Substitutions in a nanobody designed against HPr

The starting design was a 124-residue nanobody (VHH) that sat against the helices of the bacterial phosphocarrier protein HPr, mainly through its CDR2 loop. All structures and outcomes described here are computed predictions, with no affinity measurements behind them.

HPr sequence: MIEREVEIINETGLHTRPGNQFVKLAKTFPCDIIVRRGETEFSAKSLLKLMKVGVSKGDHITIVCDGEKENEAIDALSNFLANLTE

Starting nanobody: QVQLVESGGGLVQAGGSLRLSCAASGRTSSTETMGWFRRAPGKEREFVATILLEFGVLFYTDSVKGRFTISRDHAKNTVSLQMNSLRPEDTAVYYCAADRKVNGKMKVSEADYWGQGTRVTVSA

Backbone model:
Amino acid sequence: MIEREVEIINETGLHTRPGNQFVKLAKTFPCDIIVRRGETEFSAKSLLKLMKVGVSKGDHITIVCDGEKENEAIDALSNFLANLTE
Amino acid sequence: QVQLVESGGGLVQAGGSLRLSCAASGRTSSTETMGWFRRAPGKEREFVATILLEFGVLFYTDSVKGRFTISRDHAKNTVSLQMNSLRPEDTAVYYCAADRKVNGKMKVSEADYWGQGTRVTVSA
């Protein structure tokens, strides 16, 4: 199990296309992937839950990866978030 | 099915810069990951950098972080490697590689397509 905190820097956060792309990327990895914001946790592979939570610019989230290819998953997802421009 | 052609190699002094390009042609729509490997004289081919084409996510081997930048330009089928602050240890044949799957730090055995290589020589 590995985890990493990331600040959401893009204007739209994970509400629309960036959110769809984040979930799609998470689904390419075999490990369990959880997003934690404050006391709320949800699967990074659930678009419905991501949209309900409403992750916005300035939020600090923790990505938790546990299982096969967890190191590759956390690097891919954290790099995706760090390089968002929309 | 996919052809990869590298360009931009050459001879440069330590501290200098080079920009490599990889042009992809053929059935490129099925390609998800592109990147660069290198083989120094007498050594095995090693991972340098990749980009996840759909997602824009970048990966680097530790020895090149902060000095090399992988990018995809507007031509979608072209991936470049900007190499700054070059060192003699960067001397190698550089190969473009592609994988039909999403694959961050791609292993040599996982690449589906390879270019012919371009030589980079960094002199002291």
């Amino acid at each position: 199990m590995i985890e990493r905190e990331v600040e959401i820097i893009n204007e739209t956060g994970l509400h629309t296309r960036p959110g769809n792309q984040f979930v799609k990327l998470a689904k390419t990895f075999p490990c369990d992937i959880i997003v934690r914001r404050g006391e709320t946790e949800f699967s990074a592979k659930s678009l419905l839950k991501l949209m309900k939570v409403g992750v916005s610019k300035g939020d600090h989230i923790t990505i938790v990866c546990d299982g096969e290819k967890e190191n590759e998953a956390i690097d891919a997802l954290s790099n995706f978030l760090a390089n968002l421009t929309e | 099915q996919v052809q990869l052609v590298e360009s931009g190699g050459g001879l440069v002094q330590a501290g200098g810069s080079l920009r490599l390009s990889c042009a992809a042609s053929g059935r490129t729509s099925s390609t998800e990951t592109m990147g660069w490997f290198r083989r120094a004289p007498g050594k095995e081919r090693e991972f340098v950098a990749t980009i996840l084409l759909e997602f824009g996510v970048l990966f680097y081997t530790d020895s090149v972080k902060g000095r090399f930048t992988i990018s995809r330009d507007h031509a979608k089928n072209t991936v470049s490697l900007q190499m700054n602050s070059l060192r003699p240890e960067d001397t190698a044949v550089y190969y473009c590689a592609a994988d039909r799957k999403v694959n961050g730090k791609m292993k040599v055995s996982e690449a589906d397509y390879w270019g012919q290589g371009t030589r980079v020589t960094v002199s002291a």

Residues were numbered sequentially along each chain, not by an antibody scheme, and all substitutions were in the nanobody. In CDR2, Glu54 formed a salt bridge with HPr Lys24, while Phe55 lay against HPr Gln21, Lys24 and Leu25. Val57 contacted HPr Ala76, Asn79 and Phe80, Leu58 made a backbone hydrogen bond to HPr Asn79, and Phe59 rested on HPr Asp75 and Ala76. From CDR3, Val102 met HPr Thr28. This design was the first baseline, the running best on which each new design was built and against which it was compared.

1. The first design combined p.Phe55Trp and p.Phe59Pro, replacing the rings that lay on HPr Gln21, Lys24 and Leu25 and on HPr Asp75 and Ala76, respectively. It ranked far worse, and no reliable pose emerged. Tryptophan may have been too bulky, or proline may have distorted the backbone, but the effects could not be separated.

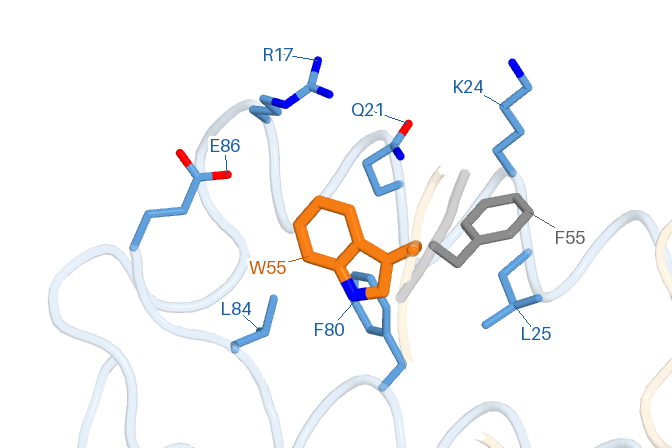
The p.Phe55Trp variant laid onto the earlier pose, with the old side chain gray, the new one orange, and HPr residues including Gln21, Lys24 and Leu25 blue. Each close-up shows one of several predicted models, with close polar atoms joined by dashes; only those that persist from model to model count as bonds in the text.

2. The substitution p.Lys105Tyr changed a CDR3 residue that had no persistent contact with HPr. The calculation favored this design, which became the baseline. Tyr105 lay against HPr Pro30 and Lys69, and the pose shifted: among other changes, nanobody Glu54 gained a hydrogen bond to HPr Gln21, while Leu58 lost its bond to HPr Asn79. The ring probably supplied a useful packing surface, and removing a positive charge near HPr Lys69 may also have helped.

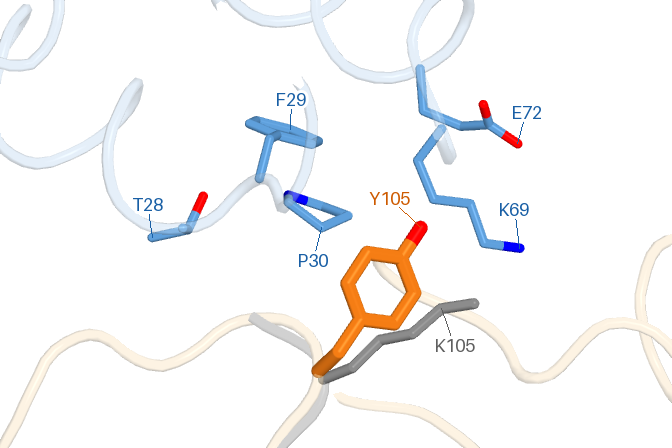
The p.Lys105Tyr site near HPr Pro30, Lys69 and Glu72, with the old binder laid onto the new pose.

3. This design paired p.Leu52Thr with p.Tyr105Lys. Leu52 in CDR2 had only grazed HPr Leu25 and Thr28, whereas Tyr105 had contacted HPr Pro30 and Lys69. The pair ranked worse and could not be placed with confidence. Reversing the previous gain probably contributed, leaving the effect of Thr52 unknown.

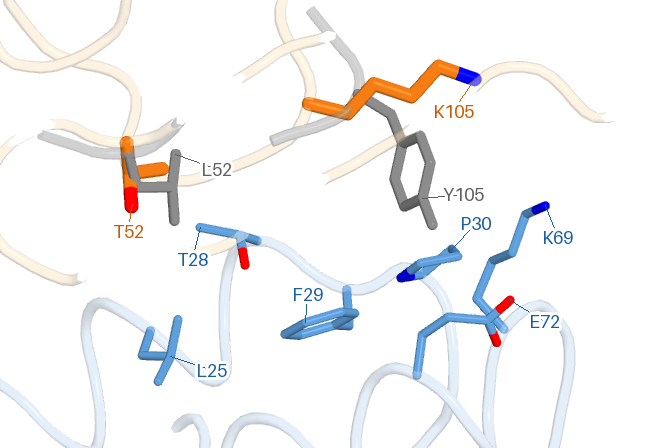
The p.Tyr105Lys and p.Leu52Thr variant laid onto the earlier pose, beside HPr Leu25, Thr28, Pro30 and Lys69.

4. With p.Tyr105Leu, a branched aliphatic side chain replaced the ring on HPr Pro30 and Lys69. The modelled interface deteriorated. Leu105 contacted HPr Glu72 instead, the pose moved, and nanobody Glu54 lost its hydrogen bond to HPr Gln21. Hydrophobic character alone was apparently not enough to stand in for tyrosine.

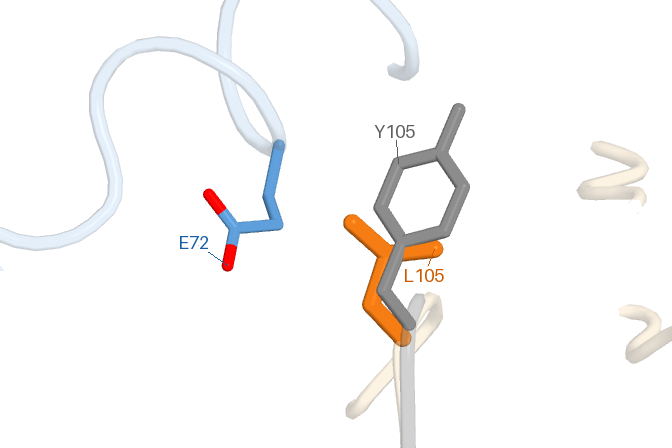
The p.Tyr105Leu site and HPr Glu72, with the old binder laid onto the new pose.

5. The substitutions p.Phe55Leu and p.Phe59Ile made both CDR2 positions aliphatic. In the baseline, Phe55 touched HPr Gln21, Lys24, Leu25 and Phe80, and Phe59 touched HPr Thr28 and Phe29. This design was strongly disfavored by the calculation and had no dependable pose. At least one of the broad, flat rings was probably needed.

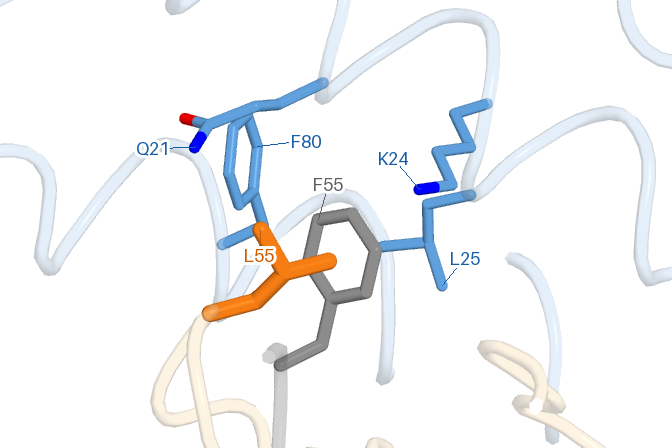
The p.Phe55Leu site with HPr Gln21, Lys24, Leu25 and Phe80.

6. In CDR3, p.Asn103Thr replaced an asparagine that lacked any consistent contact with HPr. The design ranked better, and Thr103 was carried forward alongside Tyr105. The threonine only brushed HPr Glu72, but the pose shifted, bringing nanobody Glu54, Val57 and Phe59 against HPr Lys24, Phe80 and Ala76, respectively. Losses included a salt bridge between nanobody Asp62 and HPr Lys69. The benefit may have been indirect, with the β-branched residue influencing the shape of the loop.

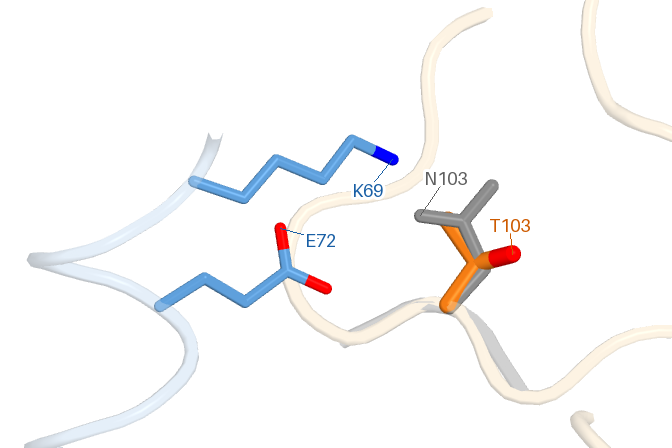
The p.Asn103Thr site near HPr Lys69 and Glu72, with the old binder laid onto the new pose.

7. The next design carried p.Val57Tyr and p.Thr103His. Val57 had rested on HPr Ala76 and Phe80, and Thr103 had lightly touched HPr Glu72. It ranked far worse, with no trustworthy placement on the target. Tyrosine could have crowded the HPr helix, although histidine could equally have disturbed CDR3.

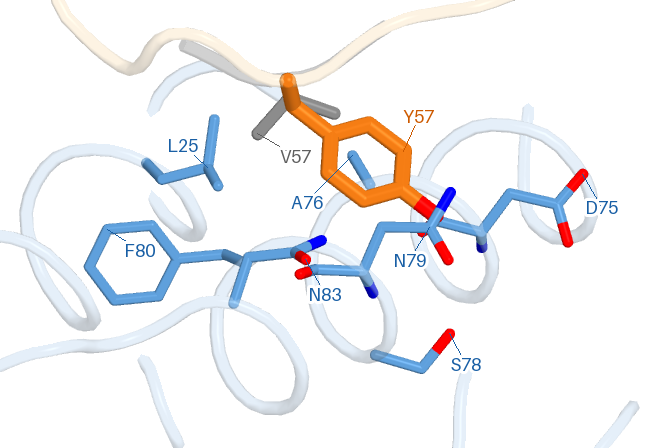
The p.Val57Tyr variant laid onto the earlier pose, near HPr Ala76, Asn79 and Phe80.

8. Two CDR3 substitutions, p.Arg100Asn and p.Gly104Pro, were made together. Arg100 had no lasting target contact, while Gly104 made a backbone hydrogen bond to HPr Glu72. The modelled interface improved, and both entered the baseline. Pro104 packed against HPr Phe29 and Glu72, Asn100 found no regular partner on the target, and nanobody Val57 lost contact with HPr Ala76. Proline plausibly added surface and stiffened the loop, but neither substitution was tested alone.

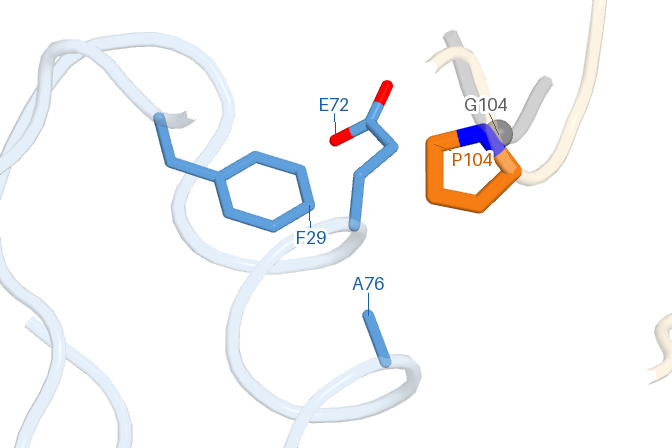
The p.Gly104Pro site with HPr Phe29, Glu72 and Ala76.

9. The substitution p.Tyr105Asn replaced a tyrosine that now both lay against HPr Asp75 and hydrogen-bonded to it. The calculation strongly disfavored the change. Asn105 made only marginal contact with HPr Glu72. Although asparagine can donate a hydrogen bond, it was probably too short to reach the aspartate.

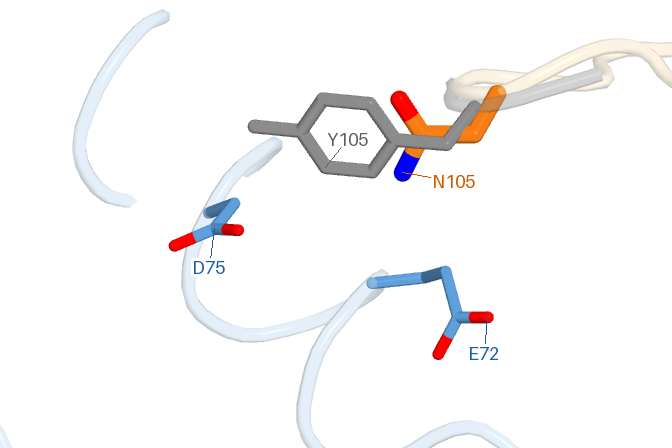
The p.Tyr105Asn site with HPr Glu72 and Asp75.

10. This design combined p.Glu54Ser and p.Phe55Leu, altering the salt-bridge partner of HPr Lys24 and the adjacent ring on HPr Gln21, Lys24 and Leu25. It ranked far worse, and its pose was uncertain. Loss of the charge pair, the aromatic packing or both could have been responsible.

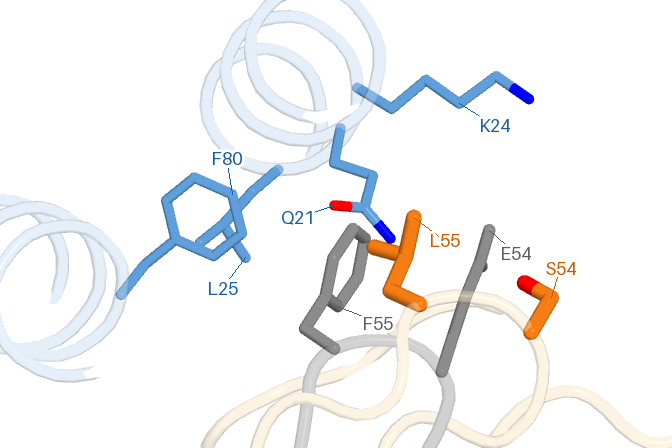
The p.Phe55Leu and p.Glu54Ser sites with HPr Gln21, Lys24, Leu25 and Phe80.

11. With p.Tyr105Thr, a small hydroxyl-bearing residue replaced the tyrosine bonded to HPr Asp75. The modelled interface deteriorated sharply. Thr105 scarcely reached HPr Glu72, and nanobody Pro104 lost its packing on that residue. A hydroxyl seemed to be of little use without the ring to carry it out to the target.

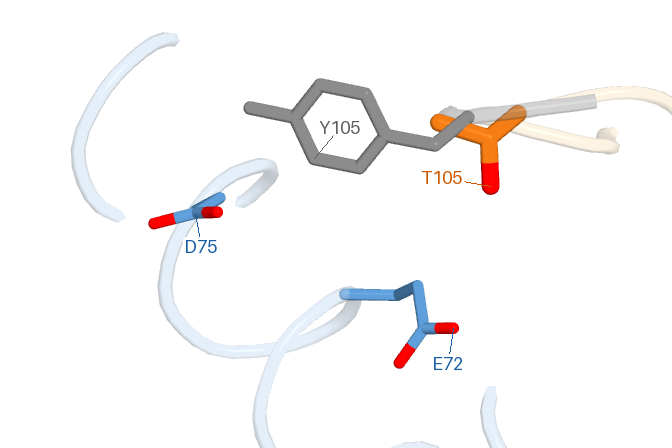
The p.Tyr105Thr site with HPr Glu72 and Asp75.

12. The substitutions p.Phe55Leu and p.Tyr105Phe changed the residue on HPr Gln21, Lys24 and Leu25 and the hydrogen-bond partner of HPr Asp75. Together they were heavily disfavored by the calculation, which gave no convincing pose. The design lacked a ring at one site and a hydroxyl at the other, and either might have mattered.

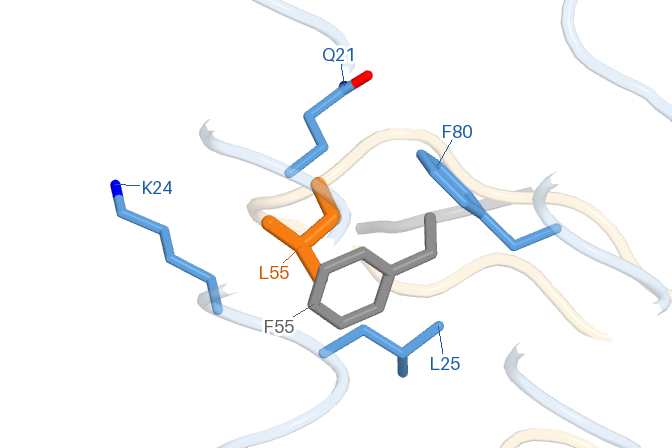
The p.Phe55Leu site beside HPr Gln21, Lys24, Leu25 and Phe80.

13. The single substitution p.Phe55Met put a flexible hydrophobic chain in place of the ring on HPr Gln21, Lys24 and Leu25. The result ranked far worse. Met55 touched the same residues, but the pose shifted, and nanobody Glu54, Phe59 and Pro104 lost their packing on HPr Lys24, Asp75 and Glu72, respectively. A new salt bridge from nanobody Glu32 to HPr Lys24 did not compensate. The rigid shape of phenylalanine probably helped to seat the rest of the interface.

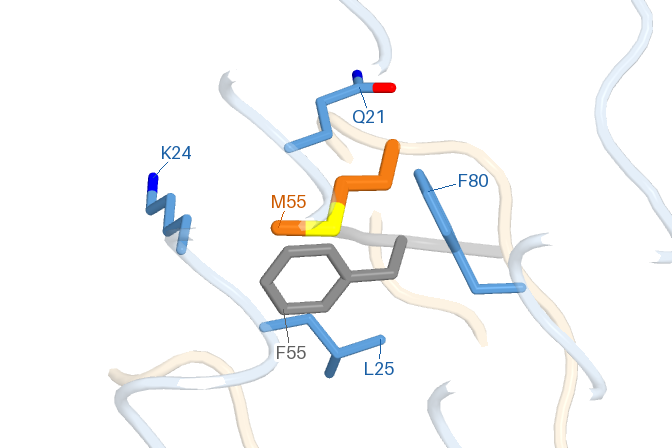
The p.Phe55Met site with HPr Gln21, Lys24, Leu25 and Phe80.

14. In CDR2, p.Val57Met lengthened the side chain that rested on HPr Asn79 and Phe80. This design was disfavored by the calculation. Met57 contacted HPr Leu25 and Ala76 instead. Some contacts were gained, including a hydrogen bond from nanobody Glu54 to HPr Gln21, but the packing losses seen in design 13 recurred. Compact valine appeared to fit this helical surface better than a longer residue.

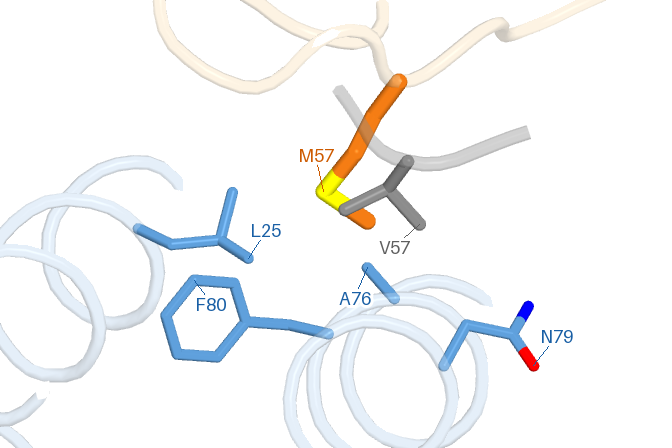
The p.Val57Met site with HPr Leu25, Ala76, Asn79 and Phe80.

15. The substitution p.Phe59Val exchanged the ring on HPr Asp75 and Ala76 for a small branched side chain. A large deterioration of the modelled interface followed. Val59 kept no stable contact with the target, and nanobody Tyr105 lost its hydrogen bond to HPr Asp75. Valine was probably too short to span the gap, with consequences that extended to CDR3.

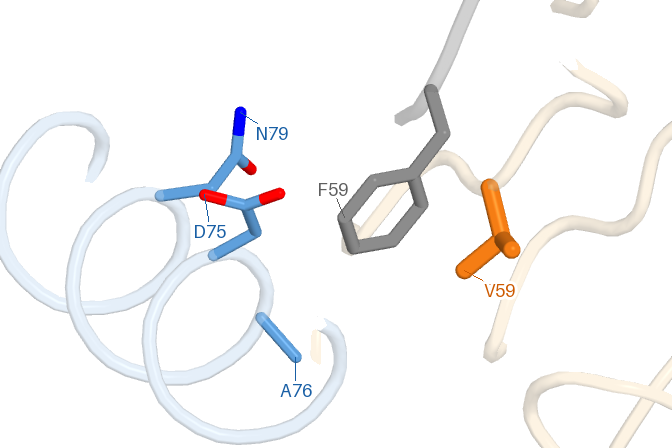
The p.Phe59Val site with HPr Asp75, Ala76 and Asn79.

16. Made alone, p.Tyr105Phe kept the ring that lay on HPr Asp75 and removed its hydroxyl. The design ranked far worse. Phe105 sat against HPr Lys69 and Glu72, with no bond to the aspartate. Because the two side chains differ only by that hydroxyl, this was the clearest indication that the hydrogen bond mattered.

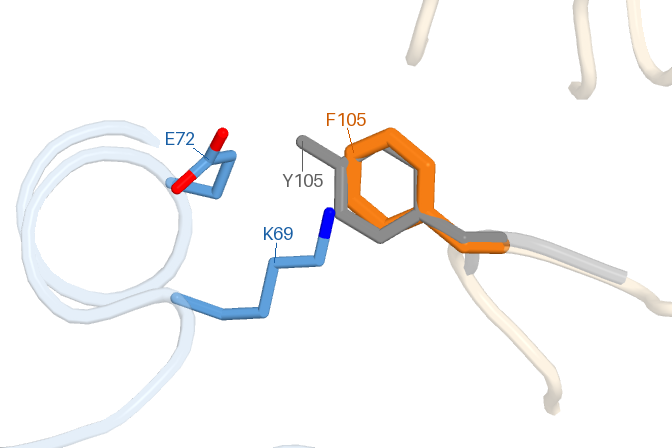
The p.Tyr105Phe site near HPr Lys69 and Glu72, with the old binder laid onto the new pose.

17. This design joined p.Val102Leu, at the contact with HPr Thr28, to p.Tyr105Phe, at the contact with HPr Asp75. The calculation strongly disfavored it. In a shifted pose, Leu102 reached HPr Lys24 as well as Thr28, while Phe105 again lay on HPr Lys69 and Glu72. The missing hydroxyl could have accounted for the outcome; leucine did not rescue it, and its own effect remained unresolved.

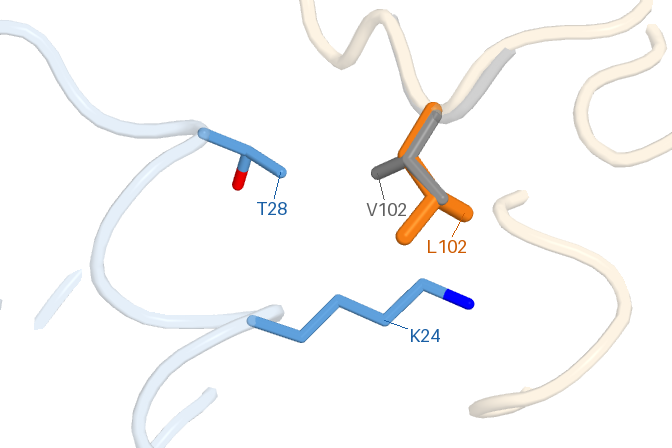
The p.Val102Leu site near HPr Lys24 and Thr28, with the old binder laid onto the new pose.

18. The substitutions p.Glu54Asp and p.Phe59Leu altered the acid paired with HPr Lys24 and the ring on HPr Asp75 and Ala76. This combination ranked far worse and yielded no well-defined pose. Charge and hydrophobicity were preserved, so reach or shape probably mattered at one or both positions.

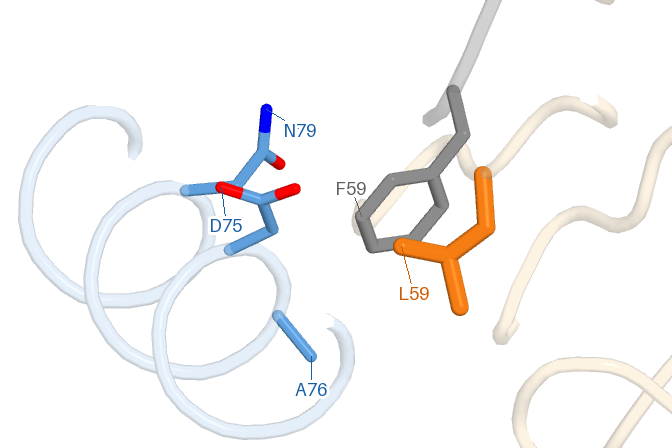
The p.Phe59Leu site with HPr Asp75, Ala76 and Asn79.

19. With p.Leu58Thr, a polar residue replaced a CDR2 leucine that only skimmed HPr Asn79. The ranking was essentially unchanged, and the baseline was retained. Thr58 made a backbone hydrogen bond to HPr Asn79 without evident benefit, and the choice between these side chains seemed to matter little.

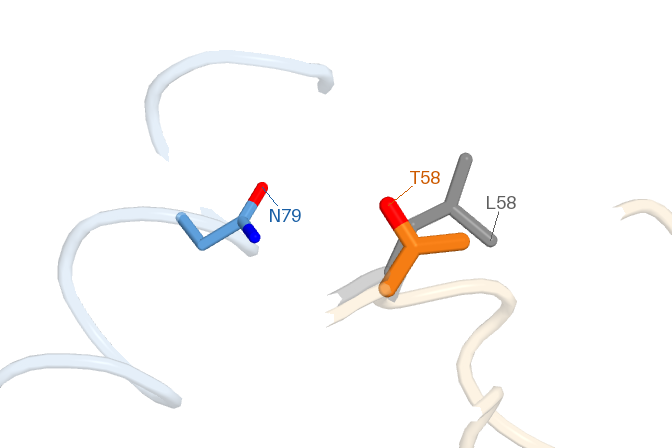
The p.Leu58Thr site with HPr Asn79.

Design 8 was the best overall. It carried p.Arg100Asn, p.Asn103Thr, p.Gly104Pro and p.Lys105Tyr, all in CDR3, and ranked far better than the start. Its interface was predicted with moderate confidence.

Final nanobody: QVQLVESGGGLVQAGGSLRLSCAASGRTSSTETMGWFRRAPGKEREFVATILLEFGVLFYTDSVKGRFTISRDHAKNTVSLQMNSLRPEDTAVYYCAADNKVTPYMKVSEADYWGQGTRVTVSA

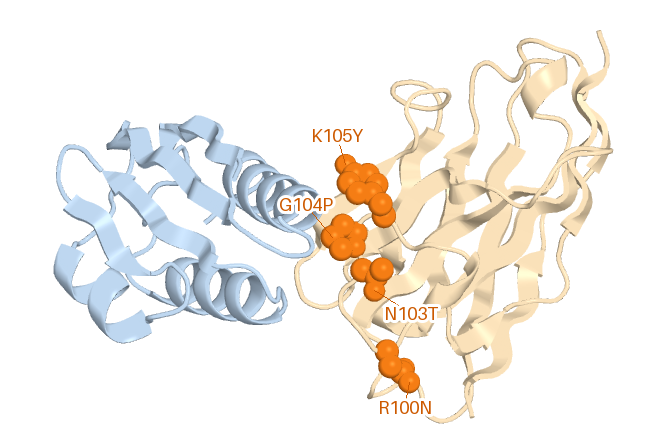
The whole final complex, with HPr pale blue, the nanobody pale orange and the side chains that differ from the start as orange spheres.

Taken together, the predictions favored a binder that laid Phe55 and Phe59 on the HPr helices, the first on Gln21, Lys24 and Leu25 and the second on Asp75 and Ala76. Between them, compact Val57 was preferred to methionine beside HPr Asn79 and Phe80, while position 58 tolerated threonine. In CDR3, the predictions favored Tyr105, apparently for combining a ring's reach with a hydroxyl for HPr Asp75. They also favored Thr103 and, in combination with Asn100, a Pro104 against HPr Phe29 and Glu72. Nanobody Val102 on HPr Thr28 and salt bridges from nanobody Glu54 and Glu110 to HPr Lys24 and Lys69, respectively, completed the modelled interface, although their individual contributions were not isolated. The changes to avoid, as predicted here, were exchanging either CDR2 phenylalanine for a non-aromatic residue, enlarging Val57, and shortening Tyr105 or removing its hydroxyl.